Tuning an antibody against a Streptomyces S1 motif protein

The starting design is an antibody Fv modelled against an S1 motif domain-containing protein from Streptomyces. Every structure and binding outcome here is predicted by computation, and none is measured.

Target: MSMSNDEFDVVITLVSTVGVMVEAQGFEGFVDLRKHPSWWDGADSPQIGDRLHVVVLDDSRTPPRLSALQDDIEISRRARGGGP

Starting design: VH: QVQLLESGGKLVKPGGSLRLSCAASGFTFSSYPMIWIRQAPGKGLEWISYINNGGSLKIYADSLMGRFTISRDNAKNSLYLQMNSLRTEDTAVYYCARVSGYDDGDNGGHSDLGHWGQGTLVTVSS VL: DIVMTQSPLSLPVTPGEPASISCRSSQSRYAKFLKLFFEWYLQKPGQSPQLLIYLASNRASGVPDRFSGSGSGTDFTLKISRVEAEDAGVYYCMQSIQLPLTFGGGTKVEIK

Modelled complex:
Amino acid sequence: MSMSNDEFDVVITLVSTVGVMVEAQGFEGFVDLRKHPSWWDGADSPQIGDRLHVVVLDDSRTPPRLSALQDDIEISRRARGGGP
Amino acid sequence: QVQLLESGGKLVKPGGSLRLSCAASGFTFSSYPMIWIRQAPGKGLEWISYINNGGSLKIYADSLMGRFTISRDNAKNSLYLQMNSLRTEDTAVYYCARVSGYDDGDNGGHSDLGHWGQGTLVTVSS
Amino acid sequence: DIVMTQSPLSLPVTPGEPASISCRSSQSRYAKFLKLFFEWYLQKPGQSPQLLIYLASNRASGVPDRFSGSGSGTDFTLKISRVEAEDAGVYYCMQSIQLPLTFGGGTKVEIK
Repeated sequence: MSMSNDEFDVVITLVSTVGVMVEAQGFEGFVDLRKHPSWWDGADSPQIGDRLHVVVLDDSRTPPRLSALQDDIEISRRARGGGP
Repeated sequence: QVQLLESGGKLVKPGGSLRLSCAASGFTFSSYPMIWIRQAPGKGLEWISYINNGGSLKIYADSLMGRFTISRDNAKNSLYLQMNSLRTEDTAVYYCARVSGYDDGDNGGHSDLGHWGQGTLVTVSS
Repeated sequence: DIVMTQSPLSLPVTPGEPASISCRSSQSRYAKFLKLFFEWYLQKPGQSPQLLIYLASNRASGVPDRFSGSGSGTDFTLKISRVEAEDAGVYYCMQSIQLPLTFGGGTKVEIK
């Protein structure tokens, strides 16, 4: 779910071979493993209970697809900050 | 013509160590995550470990209690499983499998094990 | 760990007859997404497992159309519309929504 900005703080609730399920109050989402820092930077493996800051990539899917990569967050901020 | 070929399985004594290899061909090995799965004689399938395409993310079944290490060498198209402190309950056929179903076109969120090796038998016995 | 319960455990089938295998998952919290992480595998005698169905209902490449998968929530079914001799083996369901990956106990299909 998107809010007034497309960023959320979420908690990992499941870890799979392709990504993690995450939740915030009233919201469920999915972060592909390639959209988690551990894929690229050798960060700690994702674990249930980890907190993540995420941005919505695609809210047309169920569950919505999110990214925890800083580059994706920065791209989204620039797209929103470019304004009408 | 994706091919995966495990090797290195043999008879070892309890407490021993063994390294398994899985040679990959027919695809861009460095683009795919890989897993190890084992099957004890007459039993079902048990997942052991996962490694991402670059080797930076490694995940293990808790039942291994830190005794096994997954690794890969993308220049050699090879996947490895280092097994230490072997026990009789580790006796199994060990399979490597390619994790498929990642799709840059956003079909992510599924995984499937479309290609398996033939397996290599590890027997742990006194 | 998510338990995958298959039934029946053994399924003798006359050639040309249909077969049906059930799999139930203990995953309740995310059952509505489970079909995205649900697969069927066949292990023929003396062979390694091979993928039959992914995403609960999609046939893998080269799988004949007599195989069909269905289901949602926690309950999934594999059907073979007309069993052939080459279909003999042990069928496994598998979930990948949560580590550890877990397989069902298997259904041994025997051709009579």

Numbering runs sequentially along each chain, without an antibody scheme. Heavy-chain CDR-H2 sits against target L33 and the helix around W39, while CDR-H3 reaches target T17, V18, R34 and R61. Light-chain CDR-L1 covers the target strands bearing T13, M21, E23 and E28, and CDR-L3 follows target L14 through T17. Each design is made from, and compared with, the best so far, called the baseline.

1. What happens with light-chain F38L and I97V? F38 has no steady target contact, while I97 rests on target L14. Result: The design is predicted to bind worse, and the baseline stays. No reliable pose emerges, so contacts cannot show which mutation is responsible.

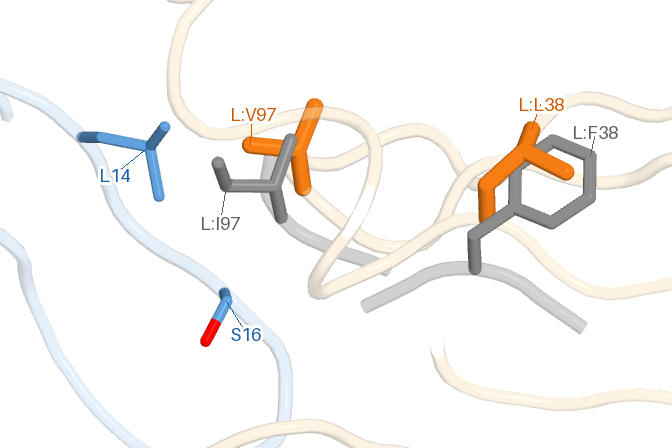
Light-chain I97V and F38L near target L14 and S16, with old side chains gray, new ones orange and target residues blue. Throughout, dashed lines are the polar contacts of just the one model drawn; the text follows the consensus of the predictions, so the two can differ.

2. Heavy-chain L57 lies against target L33 and S45. How does L57K fare? Result: It is predicted to bind worse and is dropped. Its placement is uncertain, but a charged side chain may be a poor partner for the nonpolar target L33.

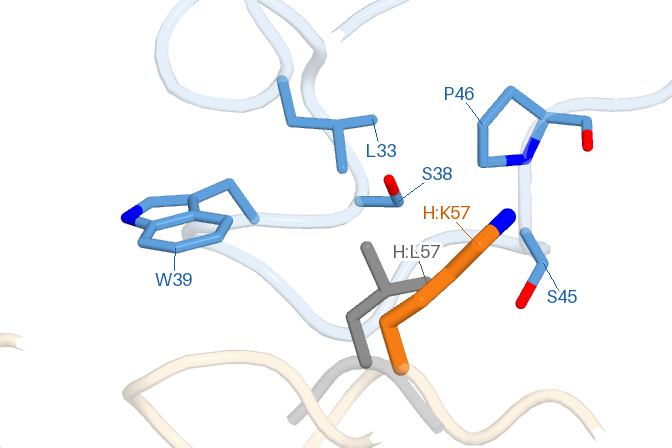
Heavy-chain L57K, overlaid on the earlier pose, with target L33, S38, W39, S45 and P46.

3. What about heavy-chain L57Y with N107D? L57 contacts target L33 and S45, and N107 only grazes target R61. Result: Predicted binding is about the same, so the baseline stands. Y57 keeps only target S45, D107 forms a salt bridge with target R61, and light-chain Y30 stops packing against target E23. Gains and losses may cancel.

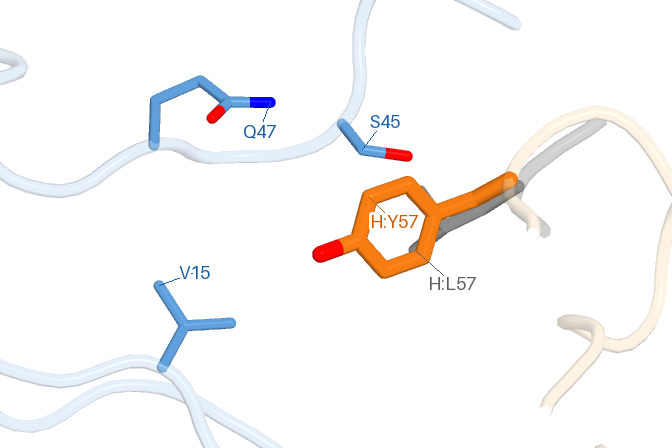
Heavy-chain L57Y, with the old binder overlaid on the new pose, beside target V15, S45 and Q47.

4. Heavy-chain N53 touches target W39, and light-chain L101 touches target T17. What do N53D and L101I do together? Result: This design is predicted to bind better and becomes the baseline. Both positions keep their partners. Heavy-chain L57 gains target S38 and W39, and heavy-chain D103 gains a salt bridge with target R65, though some packing is lost elsewhere. The benefit may come from this resettling, and neither mutation can take sole credit.

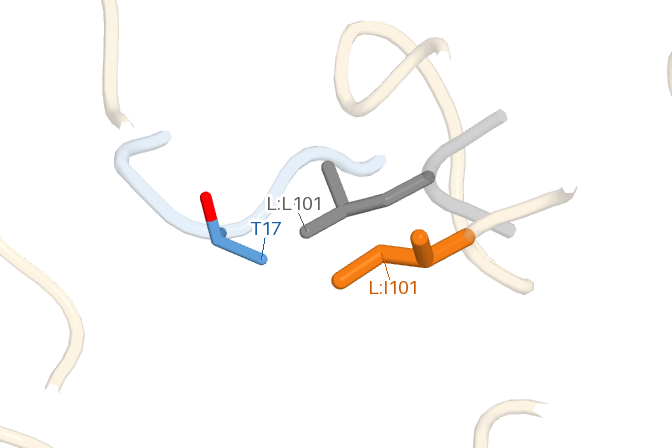
Light-chain L101I beside target T17.

5. How do heavy-chain L57S and S111L fare? L57 now lies against target L33, S38, W39 and S45, while S111 hydrogen-bonds to target T17. Result: The pair is predicted to bind far worse and is discarded. There is no dependable pose. Serine probably gives up packing, and leucine lacks a hydroxyl for the hydrogen bond, but this design cannot separate the effects.

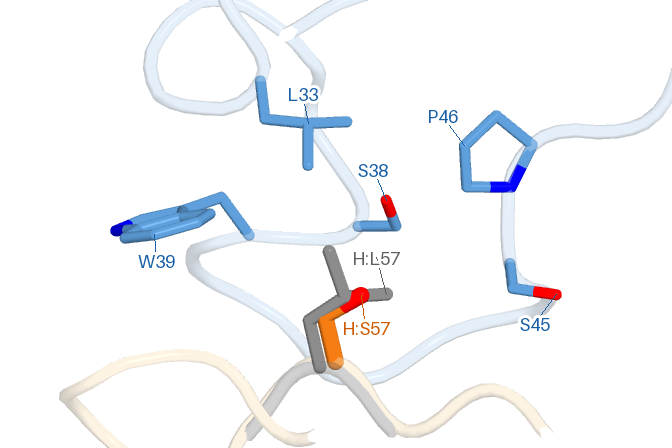
Heavy-chain L57S, overlaid on the earlier pose, with target L33, S38, W39, S45 and P46.

6. What does heavy-chain L57V do alone, given the leucine's contacts with target L33, S38, W39 and S45? Result: It is predicted to bind far worse, so leucine stays. V57 reaches only target S45, and heavy-chain N52 and G105 lose hydrogen bonds to target W39 and R65, respectively. Being nonpolar seems insufficient here, as valine is probably too short to span the patch.

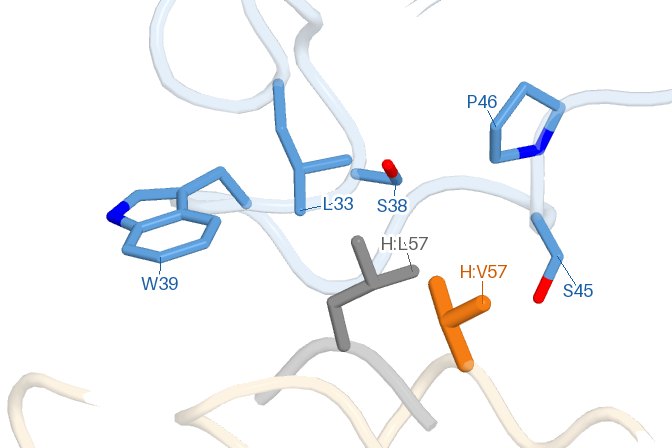
Heavy-chain L57V with target L33, S38, W39, S45 and P46.

7. Light-chain Y30 hydrogen-bonds to target T13 and E23 and lies over T13, L14 and M21. What follows from Y30E? Result: The design is predicted to bind far worse and is set aside. It cannot be placed with confidence. Glutamate removes the ring and may be repelled by target E23 and E28.

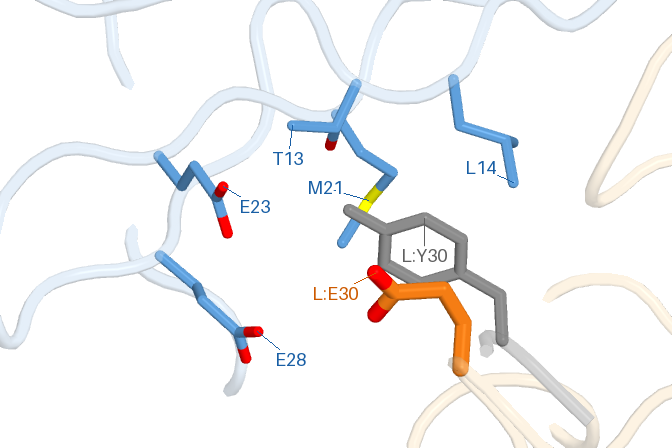
Light-chain Y30E with target T13, L14, M21, E23 and E28.

8. What about heavy-chain D106E with light-chain I97F? D106 brushes target S60, R61, T62 and R65, and I97 contacts target L14. Result: The design is predicted to bind about as well, and the baseline is unchanged. E106 holds no steady contact, while F97 touches target L14 and M21. That extra packing may be offset by hydrogen bonds lost from heavy-chain G105 and light-chain Y30.

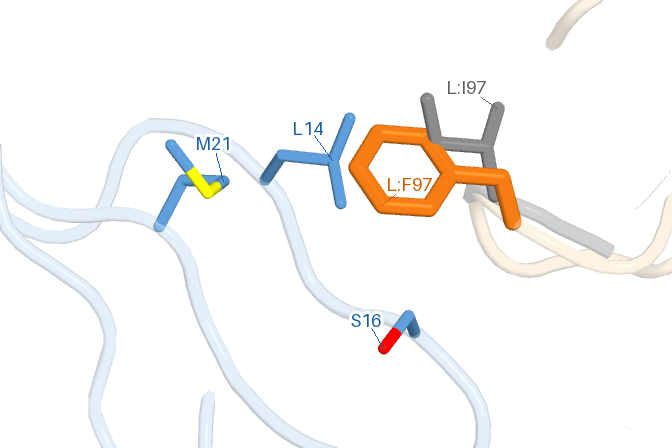
Light-chain I97F with target L14, S16 and M21.

9. Heavy-chain D103 forms salt bridges with target R61 and R65. Light-chain L99 touches target V15 and S16, pairing backbones with V15. What do D103N and L99Y do? Result: Together they are predicted to bind far worse, and neither is kept. No trustworthy pose is found. Losing the charge that pairs with the arginines is a plausible cause, as is crowding by tyrosine.

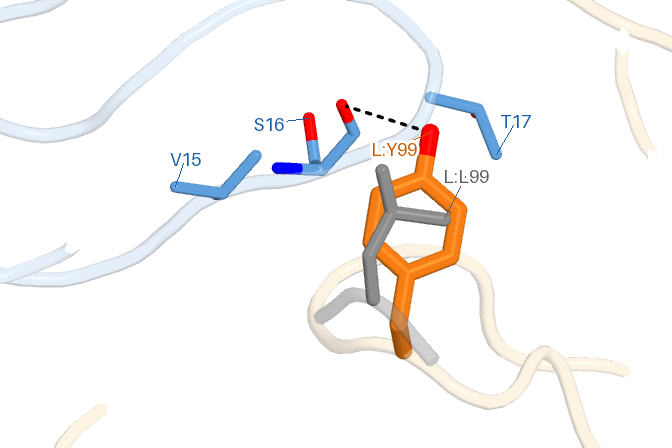
Light-chain L99Y with target V15, S16 and T17.

10. Heavy-chain G108 makes only glancing contact with target F30, P63 and R65. How does G108M fare? Result: It is predicted to bind better and joins the baseline. M108 settles against target F30 and P63. Its flexible, nonpolar side chain probably covers this hydrophobic surface well enough to outweigh hydrogen bonds lost from heavy-chain G105 and light-chain Y30.

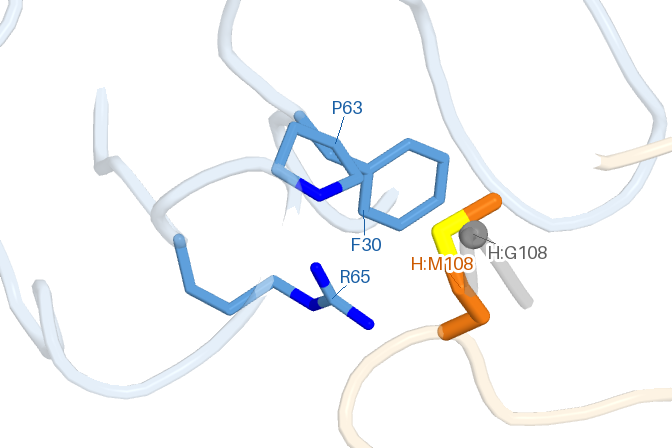
Heavy-chain G108M with target F30, P63 and R65.

11. What does light-chain F33I do, where the phenylalanine leans on target P63? Result: Predicted binding hardly changes, and the baseline keeps F33. I33 has no steady target contact, which suggests that the ring contributes little here.

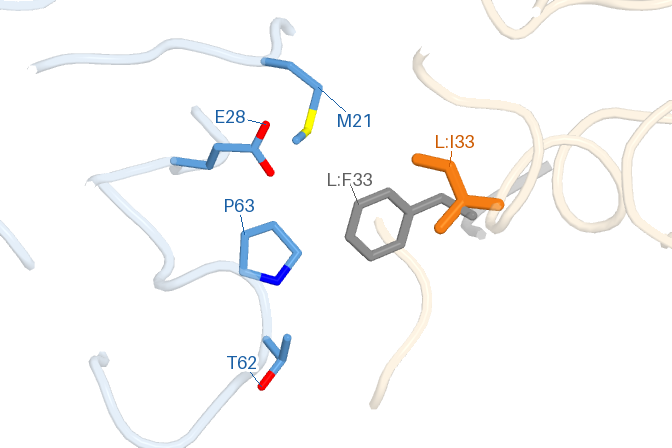
Light-chain F33I with target M21, E28, T62 and P63.

12. What happens with heavy-chain N52G and G105P? N52 touches target W39 and hydrogen-bonds to its backbone, while the G105 backbone bonds to target R61. Result: The design is predicted to bind better, and both mutations enter the baseline. G52 just brushes target W39, but heavy-chain P33 and Y50 now pack against it, and heavy-chain S56 shifts its hydrogen bond to the target W40 backbone. P105 pairs backbones with target T62. Glycine may make room for the tryptophan and proline may steady CDR-H3, but their separate contributions are unknown.

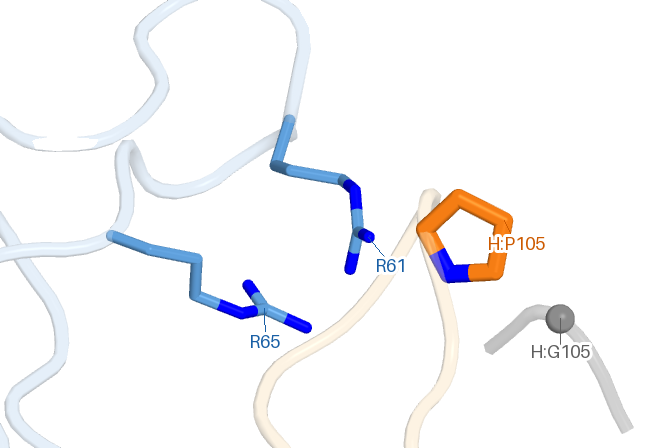
Heavy-chain G105P, with the old binder overlaid on the new pose, beside target R61 and R65.

13. Heavy-chain S111 still hydrogen-bonds to target T17. What does S111L do on its own? Result: It is predicted to bind far worse, so serine stays. L111 touches target T17 without the hydrogen bond. Despite some new light-chain contacts, heavy-chain D103 and D104 lose links to target R65, and heavy-chain N107 loses its link to target T62. The small hydroxyl side chain probably helps position the whole loop.

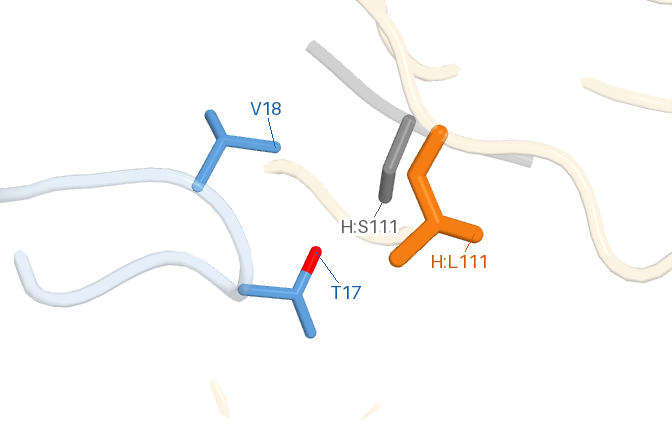
Heavy-chain S111L with target T17 and V18.

14. How do heavy-chain G109L and light-chain Y30I fare? G109 grazes target V18, F30 and R65. Y30 now hydrogen-bonds to target T13 and E28 and covers T13, L14 and M21. Result: The pair is predicted to bind worse and is dropped. L109 meets target V18 and F30, but I30 retains only target L14. Heavy-chain N107 loses its bonds to target T62 and R65, and heavy-chain D103 nears the like-charged target D32. Either the missing tyrosine or a displaced CDR-H3 could be responsible.

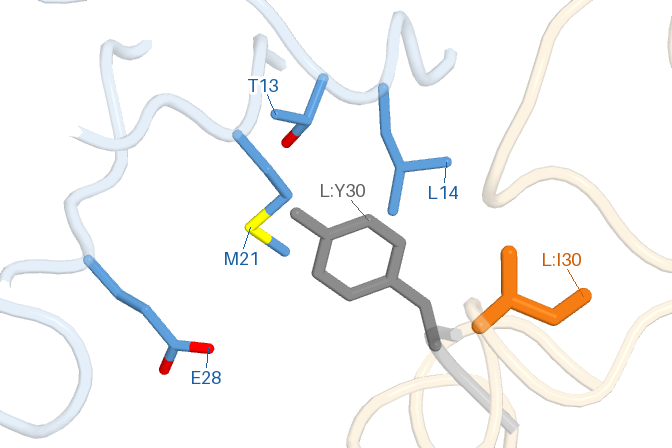
Light-chain Y30I with target T13, L14, M21 and E28.

15. Heavy-chain D106 lightly touches target T62, and heavy-chain G109 skims target V18, F30 and R65. What about D106H with G109I? Result: This design is predicted to bind worse, leaving the baseline in place. H106 has no lasting contact, while I109 rests on target F30 and R65. Again heavy-chain N107 loses its backbone bonds and heavy-chain D103 approaches target D32. The repeat suggests that bulk at position 109 displaces the loop, though neither design isolates it.

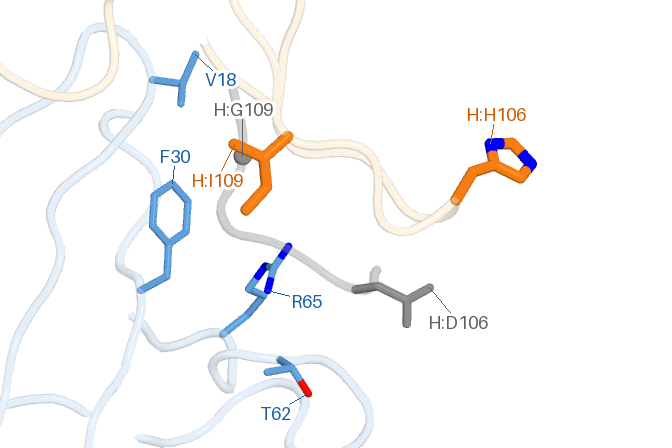
Heavy-chain G109I and D106H with target V18, F30, T62 and R65.

16. Heavy-chain D53 now forms a salt bridge with target R34, and both touches and hydrogen-bonds to target W39. What does the reversal D53N do? Result: It is predicted to bind far worse, so aspartate stays. N53 touches target W40 instead, and neighbouring contacts rearrange, with heavy-chain P33 leaving target W39. Since the side chains are similar in size, the negative charge probably anchors this arrangement.

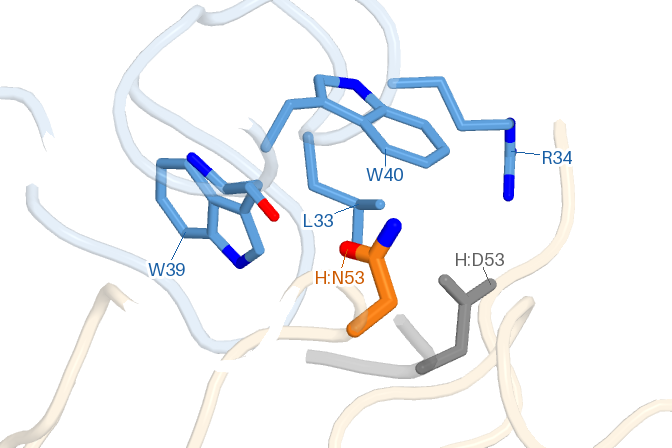
Heavy-chain D53N with target L33, R34, W39 and W40.

The best overall is design 12, carrying heavy-chain N52G, N53D, G105P and G108M with light-chain L101I. It is predicted to bind far better than the start, and its interface is modelled with confidence.

Final design: VH: QVQLLESGGKLVKPGGSLRLSCAASGFTFSSYPMIWIRQAPGKGLEWISYIGDGGSLKIYADSLMGRFTISRDNAKNSLYLQMNSLRTEDTAVYYCARVSGYDDPDNMGHSDLGHWGQGTLVTVSS VL: DIVMTQSPLSLPVTPGEPASISCRSSQSRYAKFLKLFFEWYLQKPGQSPQLLIYLASNRASGVPDRFSGSGSGTDFTLKISRVEAEDAGVYYCMQSIQLPITFGGGTKVEIK

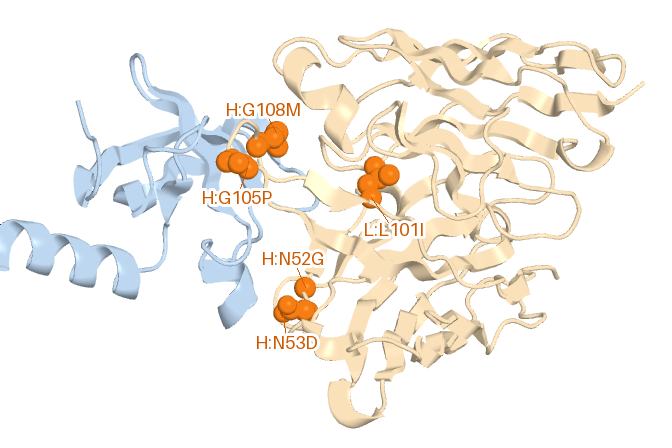
The whole final complex, with the target pale blue, the binder pale orange and side chains that differ from the start as orange spheres.

Against this target, the predictions favor acidic side chains facing its arginines: heavy-chain D53 at target R34 and, less certainly, heavy-chain D103 at target R61 and R65. They favor nonpolar side chains with enough reach at heavy-chain L57, across target L33 and W39, and at heavy-chain M108, which ends up against target L14, M21 and F30. They also favor the small hydroxyl of heavy-chain S111 at target T17, and the hydrogen-bonding ring of light-chain Y30 over target T13, L14 and M21. Heavy-chain G52 and P105 are supported as a pair, while light-chain position 33 appears more forgiving.

The predictions argue against lysine or short side chains at heavy-chain 57, a neutral amide at heavy-chain 53, leucine at heavy-chain 111 and glutamate at light-chain 30. Bulk at heavy-chain 109 is probably best avoided too, since the added packing comes with a looser modelled hold on target T62.